Reading the interface of a minibinder for a bacterial peroxiredoxin

The starting design is a helical minibinder of 65 residues, modeled against a bacterial thioredoxin-dependent peroxiredoxin. It rests against loops of the target and the edge of a neighboring helix.

Target sequence: MMRVMKLFSAILPGLFSSCSAEQVFVHEPAPVISAVNQEGETVNFADVYAKGPTVVFFYPKANTPGCTAQACSLRDAFADLTKDKVQVLGVSMDTVAAQKKFKTQRQLPYDLIADTEGKVMEAFKVGKAMGGLLPMAQRQCFLIMEGHIVWHDDSASTARQAEDVKKVLAALKEKNPNE

Starting design: MDELIREMLRHPRPMTPEDAEAIARILYRHYARTGRISPEAFEFVGRLSPEEREALYRVILRLFQ

Co-folded model of the target and the binder:
Amino acid sequence: MMRVMKLFSAILPGLFSSCSAEQVFVHEPAPVISAVNQEGETVNFADVYAKGPTVVFFYPKANTPGCTAQACSLRDAFADLTKDKVQVLGVSMDTVAAQKKFKTQRQLPYDLIADTEGKVMEAFKVGKAMGGLLPMAQRQCFLIMEGHIVWHDDSASTARQAEDVKKVLAALKEKNPNE
Amino acid sequence: MDELIREMLRHPRPMTPEDAEAIARILYRHYARTGRISPEAFEFVGRLSPEEREALYRVILRLFQ
Repeated sequence: MMRVMKLFSAILPGLFSSCSAEQVFVHEPAPVISAVNQEGETVNFADVYAKGPTVVFFYPKANTPGCTAQACSLRDAFADLTKDKVQVLGVSMDTVAAQKKFKTQRQLPYDLIADTEGKVMEAFKVGKAMGGLLPMAQRQCFLIMEGHIVWHDDSASTARQAEDVKKVLAALKEKNPNE
Repeated sequence: MDELIREMLRHPRPMTPEDAEAIARILYRHYARTGRISPEAFEFVGRLSPEEREALYRVILRLFQ
């Protein structure tokens, strides 16, 4: 197993917005785990990765304004994303019932993972919100390609989440246009 | 600095909705400035009832997402 980490930024906090896009581009094996979705059904993440590029986004709590904006952003872009075989998984510590309610009420066309014990969070090294004070996931987003995390945002957008993902996908196509 | 959190630790009382608003803002400002949560904040949240804790979390999420 080979882990490639680009340590471009030893840039300290407080250096302005001069951080390059390369700080968000990584290359490390994606977690191979299973977890239950909003229907109580087991989702094998490796099976999802095999279908195409996979967005895994983490949010603190279902049906709150920021989490709803983030999820709906990806919903509204879903037709475009599926043209490129992009898969989407949402993850939070909400129960199966709460995830089902969120998916139904917001008409989300992708699976929501009920990570009630934080095992998916642990596998992706996603911490709890507010330095661990809140028993909820930090808002983060990952792009997985060919079984590897290739992009990671540890301060993910809400309403602009799909726009950010599309920019990353476009940037990766320019690096590998024949793929 | 948070005298309200320290006062409530010294003299426990039910958290009112106004307390939850004030505490949420104090916790968020401190965390935004320092990247840390104080031991007193962890102790305070740990002593809340489940209902009070959920109320505080709701306020934090509403204000600061």

The binder's second, third and fourth helices gather around a largely nonpolar target loop running from Met130 to Met136. The fourth helix also passes target Lys61, and the binder's tail reaches target Pro65 and Gly66. All structures here are modeled, so every effect on binding is a prediction rather than a measurement.

Each design is made from, and compared with, the best one so far, called the template. Changes always refer to binder residues.

What happens when Tyr57 changes to Ala? This fourth-helix tyrosine lies against target Leu134, Pro135 and Met136.

Prediction: The effect is strongly negative, and the binder finds no reliable placement. A methyl group probably cannot cover the nonpolar surface that the ring spans.

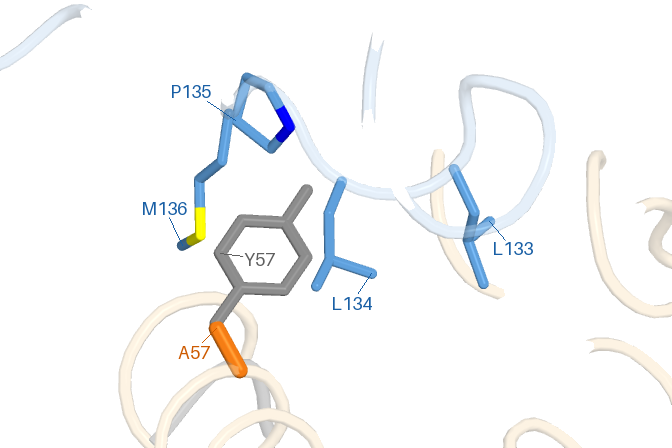
Tyr57 to Ala is overlaid on the template's pose near target Leu133 to Met136, with the old side chain gray, the new one orange and target residues blue. These views use one predicted model apiece and draw its polar contacts as dashes; the text counts only contacts that most of the models share.

How does Leu61 to Asn fare? The leucine, a turn further along, touches target Lys61 and Met136.

Prediction: This design comes out behind, with an uncertain pose. A polar amide is likely a poor partner for methionine and the hydrocarbon stem of lysine.

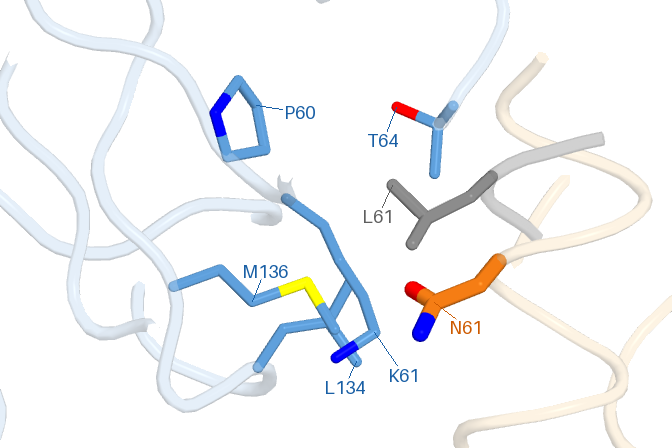
Leu61 to Asn is shown with target Pro60, Lys61, Thr64, Leu134 and Met136.

What about Leu61 to Phe, at that same spot against target Lys61 and Met136?

Prediction: The effect is about neutral, and the template stays. The ring keeps both partners and adds target Thr64, but binder Tyr57 leaves Met136 and the tail loses its hydrogen bond to target Gly66. The site seems to accept either hydrophobic residue.

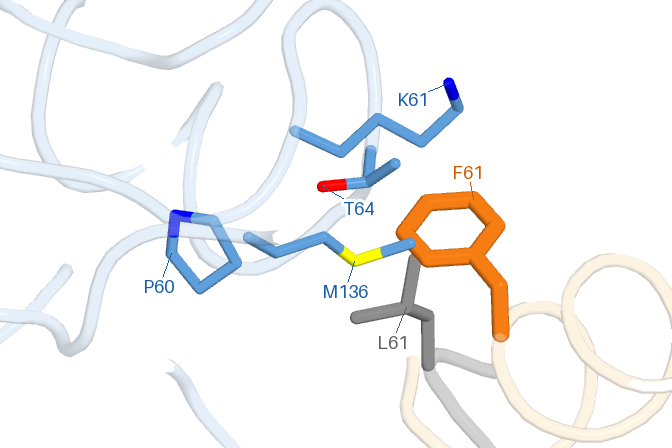
Leu61 to Phe appears beside target Pro60, Lys61, Thr64 and Met136.

What follows from Tyr57 to Val, replacing the ring that covers target Leu134 through Met136?

Prediction: The design falls behind. The binder shifts, and valine meets target Leu133 instead. New contacts form elsewhere, but binder Ile37 and Phe42 lose their hold on the loop. Hydrophobicity without the ring's reach appears insufficient.

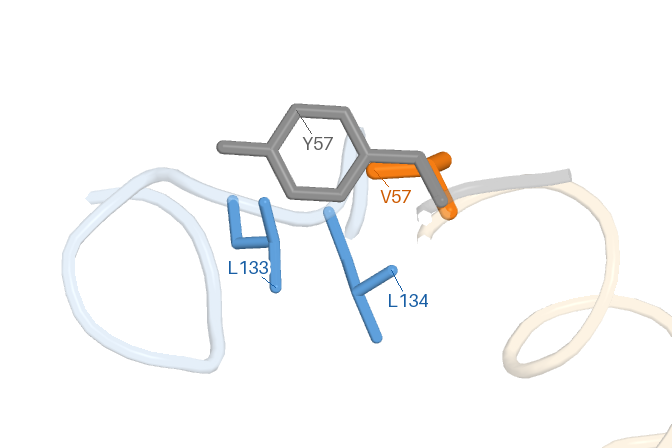
Tyr57 to Val is drawn near target Leu133 and Leu134, with the old binder overlaid on the new pose.

How does Val45 to Ile compare? This third-helix valine rests on target Leu133.

Prediction: The effect is negative. Although larger, isoleucine only grazes Leu133, and binder Ile60 loses target Met130. The extra carbon may disturb a close fit.

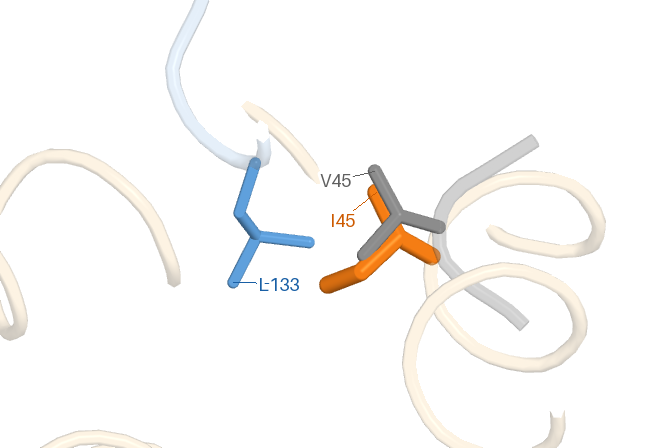
Val45 to Ile is shown next to target Leu133.

What results from combining Tyr31 to Leu, Ile60 to Leu and Gln65 to Ser? Tyr31, in the second helix, touches target Met130 and Gly131 and hydrogen bonds to the latter's backbone. Ile60 touches target Met130 and Leu134. The terminal Gln65 meets target Pro65 and Gly66, hydrogen bonding to the glycine's backbone.

Prediction: This design comes out far behind, without a dependable pose. Losing the tyrosine's ring and hydroxyl is a plausible cause, but the three effects cannot be separated.

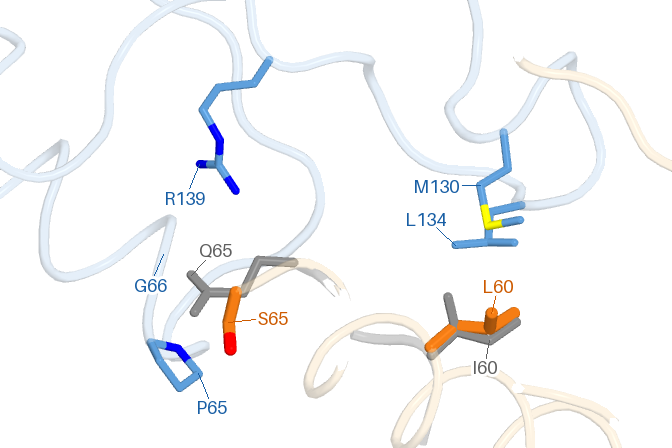
Gln65 to Ser and Ile60 to Leu are overlaid on the template's pose near target Pro65, Gly66, Met130 and Leu134.

What do Ile37 to Val, Glu51 to Ala and Arg62 to Gln do together? Ile37, in a loop, touches target Met130 and Leu133. The other two, in the fourth helix, have no lasting target contact.

Prediction: The effect is positive, and this design becomes the template, carrying all three changes forward. Val37 keeps only Leu133, while Ala51 and Gln62 remain off the interface. These contacts do not explain the gain, and no single change can claim it.

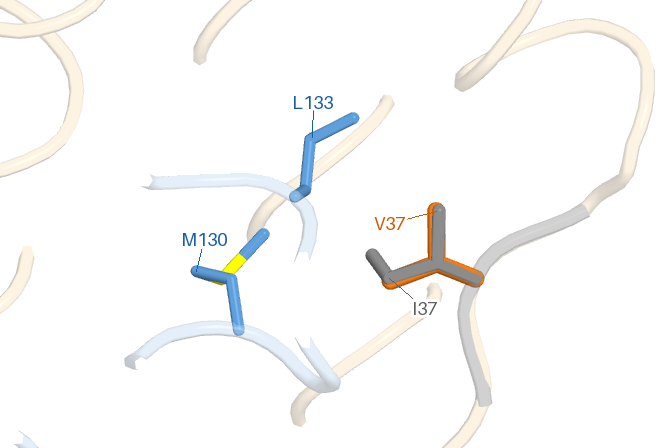
Ile37 to Val is drawn near target Met130 and Leu133, with the old binder overlaid on the new pose.

How do Ala32 to Leu, Phe42 to Tyr and Leu63 to Gly fare? Only Phe42, in the third helix, holds the target, at Gly132 and Leu133.

Prediction: The design comes out behind. Tyr42 keeps Leu133 and hydrogen bonds to the backbone of target Gly131, while the other two remain unengaged. Binder Tyr57 gains a backbone hydrogen bond to Leu133, but binder Leu61 and Phe64 lose the template's contacts with target Leu134 and Met130. Lost packing may matter, as may a glycine loosening the fourth helix.

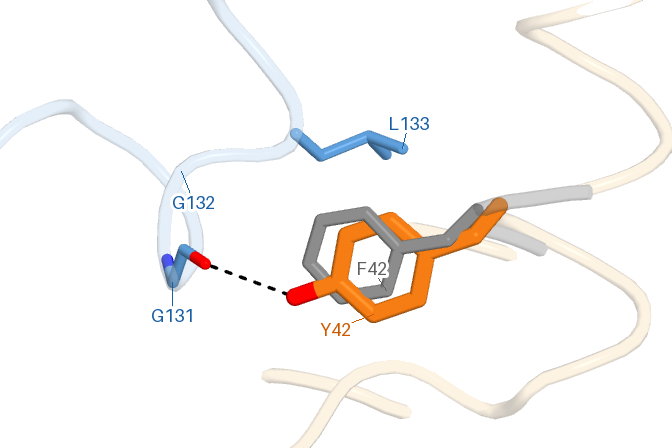
Phe42 to Tyr is shown with target Gly131, Gly132 and Leu133.

What happens with Tyr28 to Met, Phe64 to Lys and Gln65 to Arg? Second-helix Tyr28 grazes target Met130, and Phe64 in the tail rests on it. Gln65 touches target Pro65 and hydrogen bonds to Gly66.

Prediction: The effect is strongly negative. The pose shifts, and although Met28 settles against Met130, Lys64 has no stable partner, Arg65 only brushes Gly66 and binder Leu61 loses target Leu134. Added positive charge may suit this uncharged patch poorly, though no change is isolated.

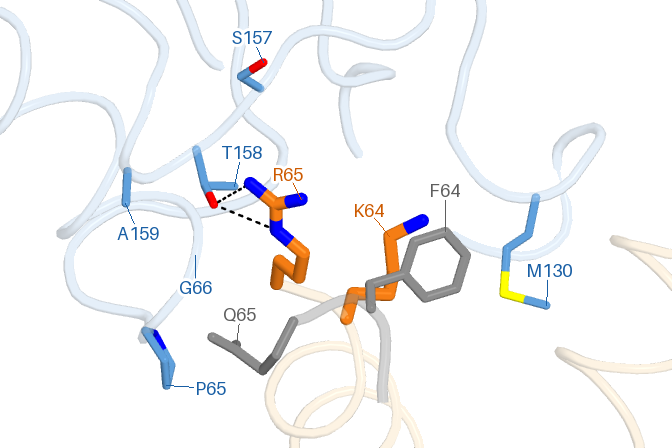
Gln65 to Arg and Phe64 to Lys appear with target Pro65, Gly66, Met130 and Ser157 to Ala159.

What does Phe42 to Tyr do alone, where the ring meets target Gly132 and Leu133?

Prediction: It puts the design behind. The hydrogen bonds from binder Tyr42 and Tyr57 to the loop's backbone return, and Val37 gains target Met130. However, packing against Gly132 is lost, as is binder Leu61's contact with target Leu134. The new bonds may not repay the cost of burying a hydroxyl and disturbing the packing.

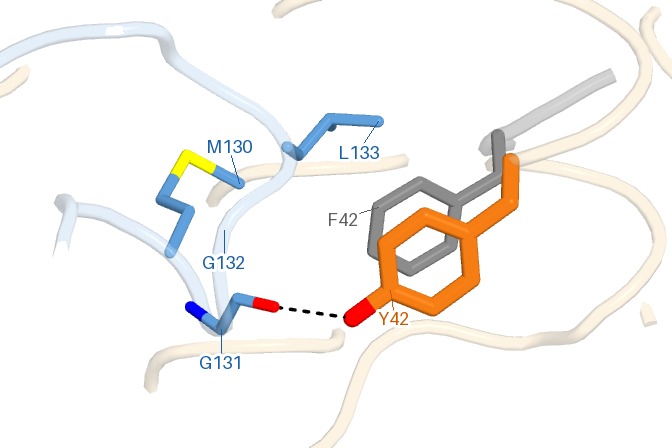
Phe42 to Tyr is shown beside target Met130 through Leu133.

How does Tyr57 to Glu compare, given the ring's contacts with target Leu134, Pro135 and Met136?

Prediction: This design falls far behind. The binder shifts, glutamate touches only target Leu133, and binder Leu61 loses target Leu134. Like alanine and valine, glutamate presumably lacks the broad face needed here, and it also brings charge to a nonpolar surface.

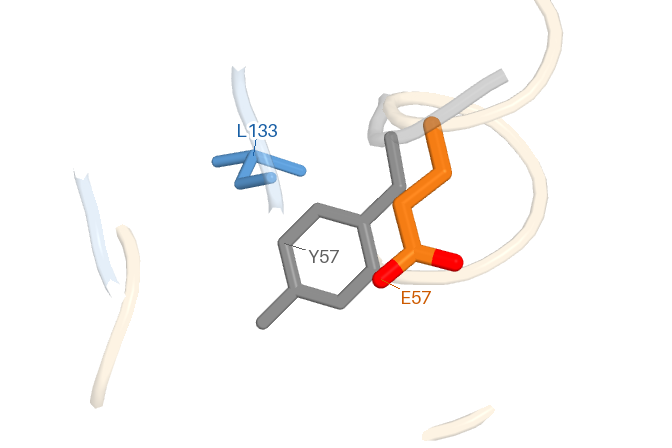
Tyr57 to Glu is drawn near target Leu133, with the old binder overlaid on the new pose.

What follows from Ala32 to Asp, Arg33 to Lys and Glu54 to Asn? The first two, in the second helix, have no regular target partner. Glu54, in the fourth, forms a salt bridge with target Lys61.

Prediction: The effect is strongly negative. None of the new residues holds the target. The missing salt bridge is the likeliest reason, although aspartate could also weaken the second helix.

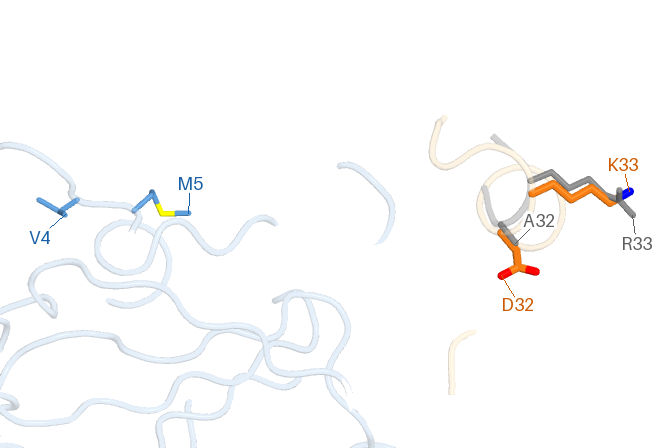
Ala32 to Asp and Arg33 to Lys are shown with target Val4 and Met5.

What about Phe42 to Arg, Glu54 to Gly and Leu61 to Phe together? Phe42 touches target Gly132 and Leu133, Glu54 pairs with target Lys61, and Leu61 meets target Lys61, Leu134 and Met136.

Prediction: The design comes out far behind, with no trustworthy placement. Phe61 alone was neutral on the earlier template, so suspicion falls on the charge beside Leu133 and the loss of the salt bridge.

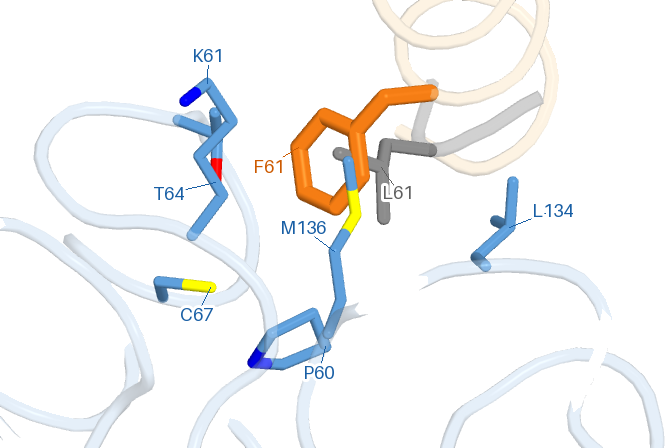
Leu61 to Phe appears with target Pro60, Lys61, Thr64, Leu134 and Met136.

How do Tyr28 to Ile, Tyr31 to Trp and Ala32 to Leu fare in the second helix? In the template, Tyr28 grazes target Met130, Tyr31 rests on it, and Ala32 has no steady partner.

Prediction: The effect is negative. Ile28 still only grazes Met130, Trp31 covers Met130 and Gly131, and Leu32 stays clear. Binder Leu61 loses target Leu134, and binder Arg58 approaches the like-charged target Lys61. The reshaped helix may seat less well, but the cause is unresolved.

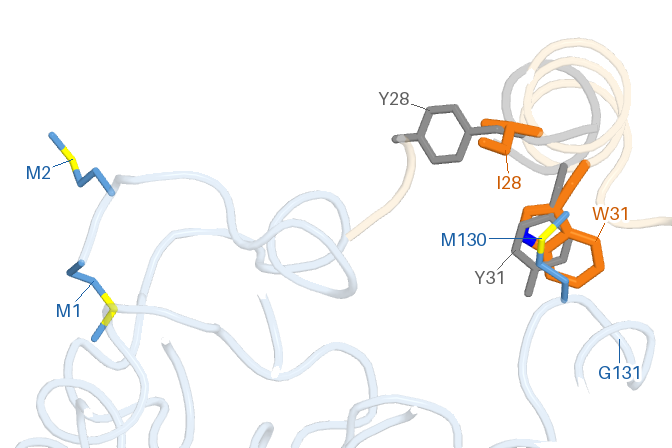
Tyr31 to Trp and Tyr28 to Ile are shown with target Met1, Met2, Met130 and Gly131.

What happens when Gln65 changes to Pro? The glutamine touches target Pro65 and hydrogen bonds to the backbone of Gly66.

Prediction: This design comes out ahead and becomes the template. The new proline only brushes target Gly66 and Arg139. Binder Leu27, Tyr28 and Tyr31 gain packing on target Leu133, Met130 and Gly131 respectively, while binder Leu61 and Phe64 lose target Leu134 and Met130. A stiffer tail may let the second helix seat more closely.

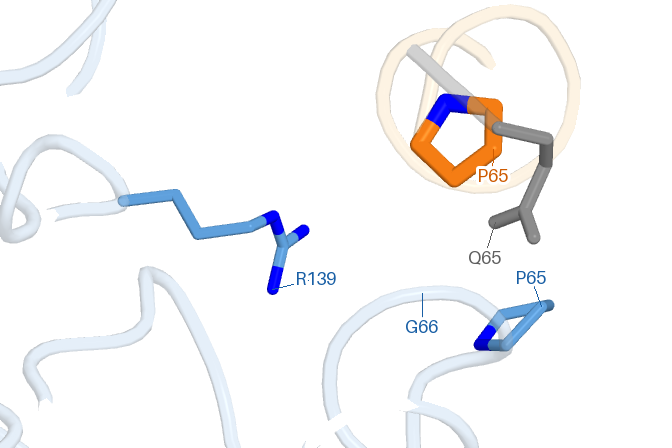
Gln65 to Pro is shown near target Pro65, Gly66 and Arg139.

The best design overall carries Ile37 to Val, Glu51 to Ala, Arg62 to Gln and Gln65 to Pro. It comes out far ahead of the start in the prediction, with a confidently modeled interface.

Final design: MDELIREMLRHPRPMTPEDAEAIARILYRHYARTGRVSPEAFEFVGRLSPAEREALYRVILQLFP

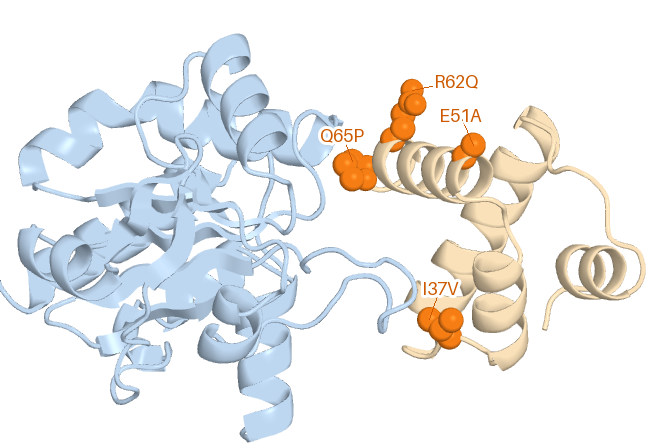
The final complex shows the target in pale blue, the binder in pale orange and the changed side chains as orange spheres.

For this target, the predictions favor a close nonpolar fit around its Met130 to Met136 loop. On the binder, that means a broad ring at Tyr57, phenylalanine at 42, compact valine at 45 and a hydrophobic leucine or phenylalanine at 61. Binder Leu27, Tyr28, Tyr31, Val37 and Ile60 complete the cover, though their separate contributions are untested. Keeping Glu54 opposite target Lys61 also looks favorable, on the evidence of combined changes, and the tail does better with proline than with a hydrogen-bonding glutamine.

The predictions argue against small or charged residues at binder position 57, a polar amide at 61, extra bulk at 45 and a hydroxyl at 42. An added hydrogen bond is no assurance of better predicted binding when it displaces existing packing.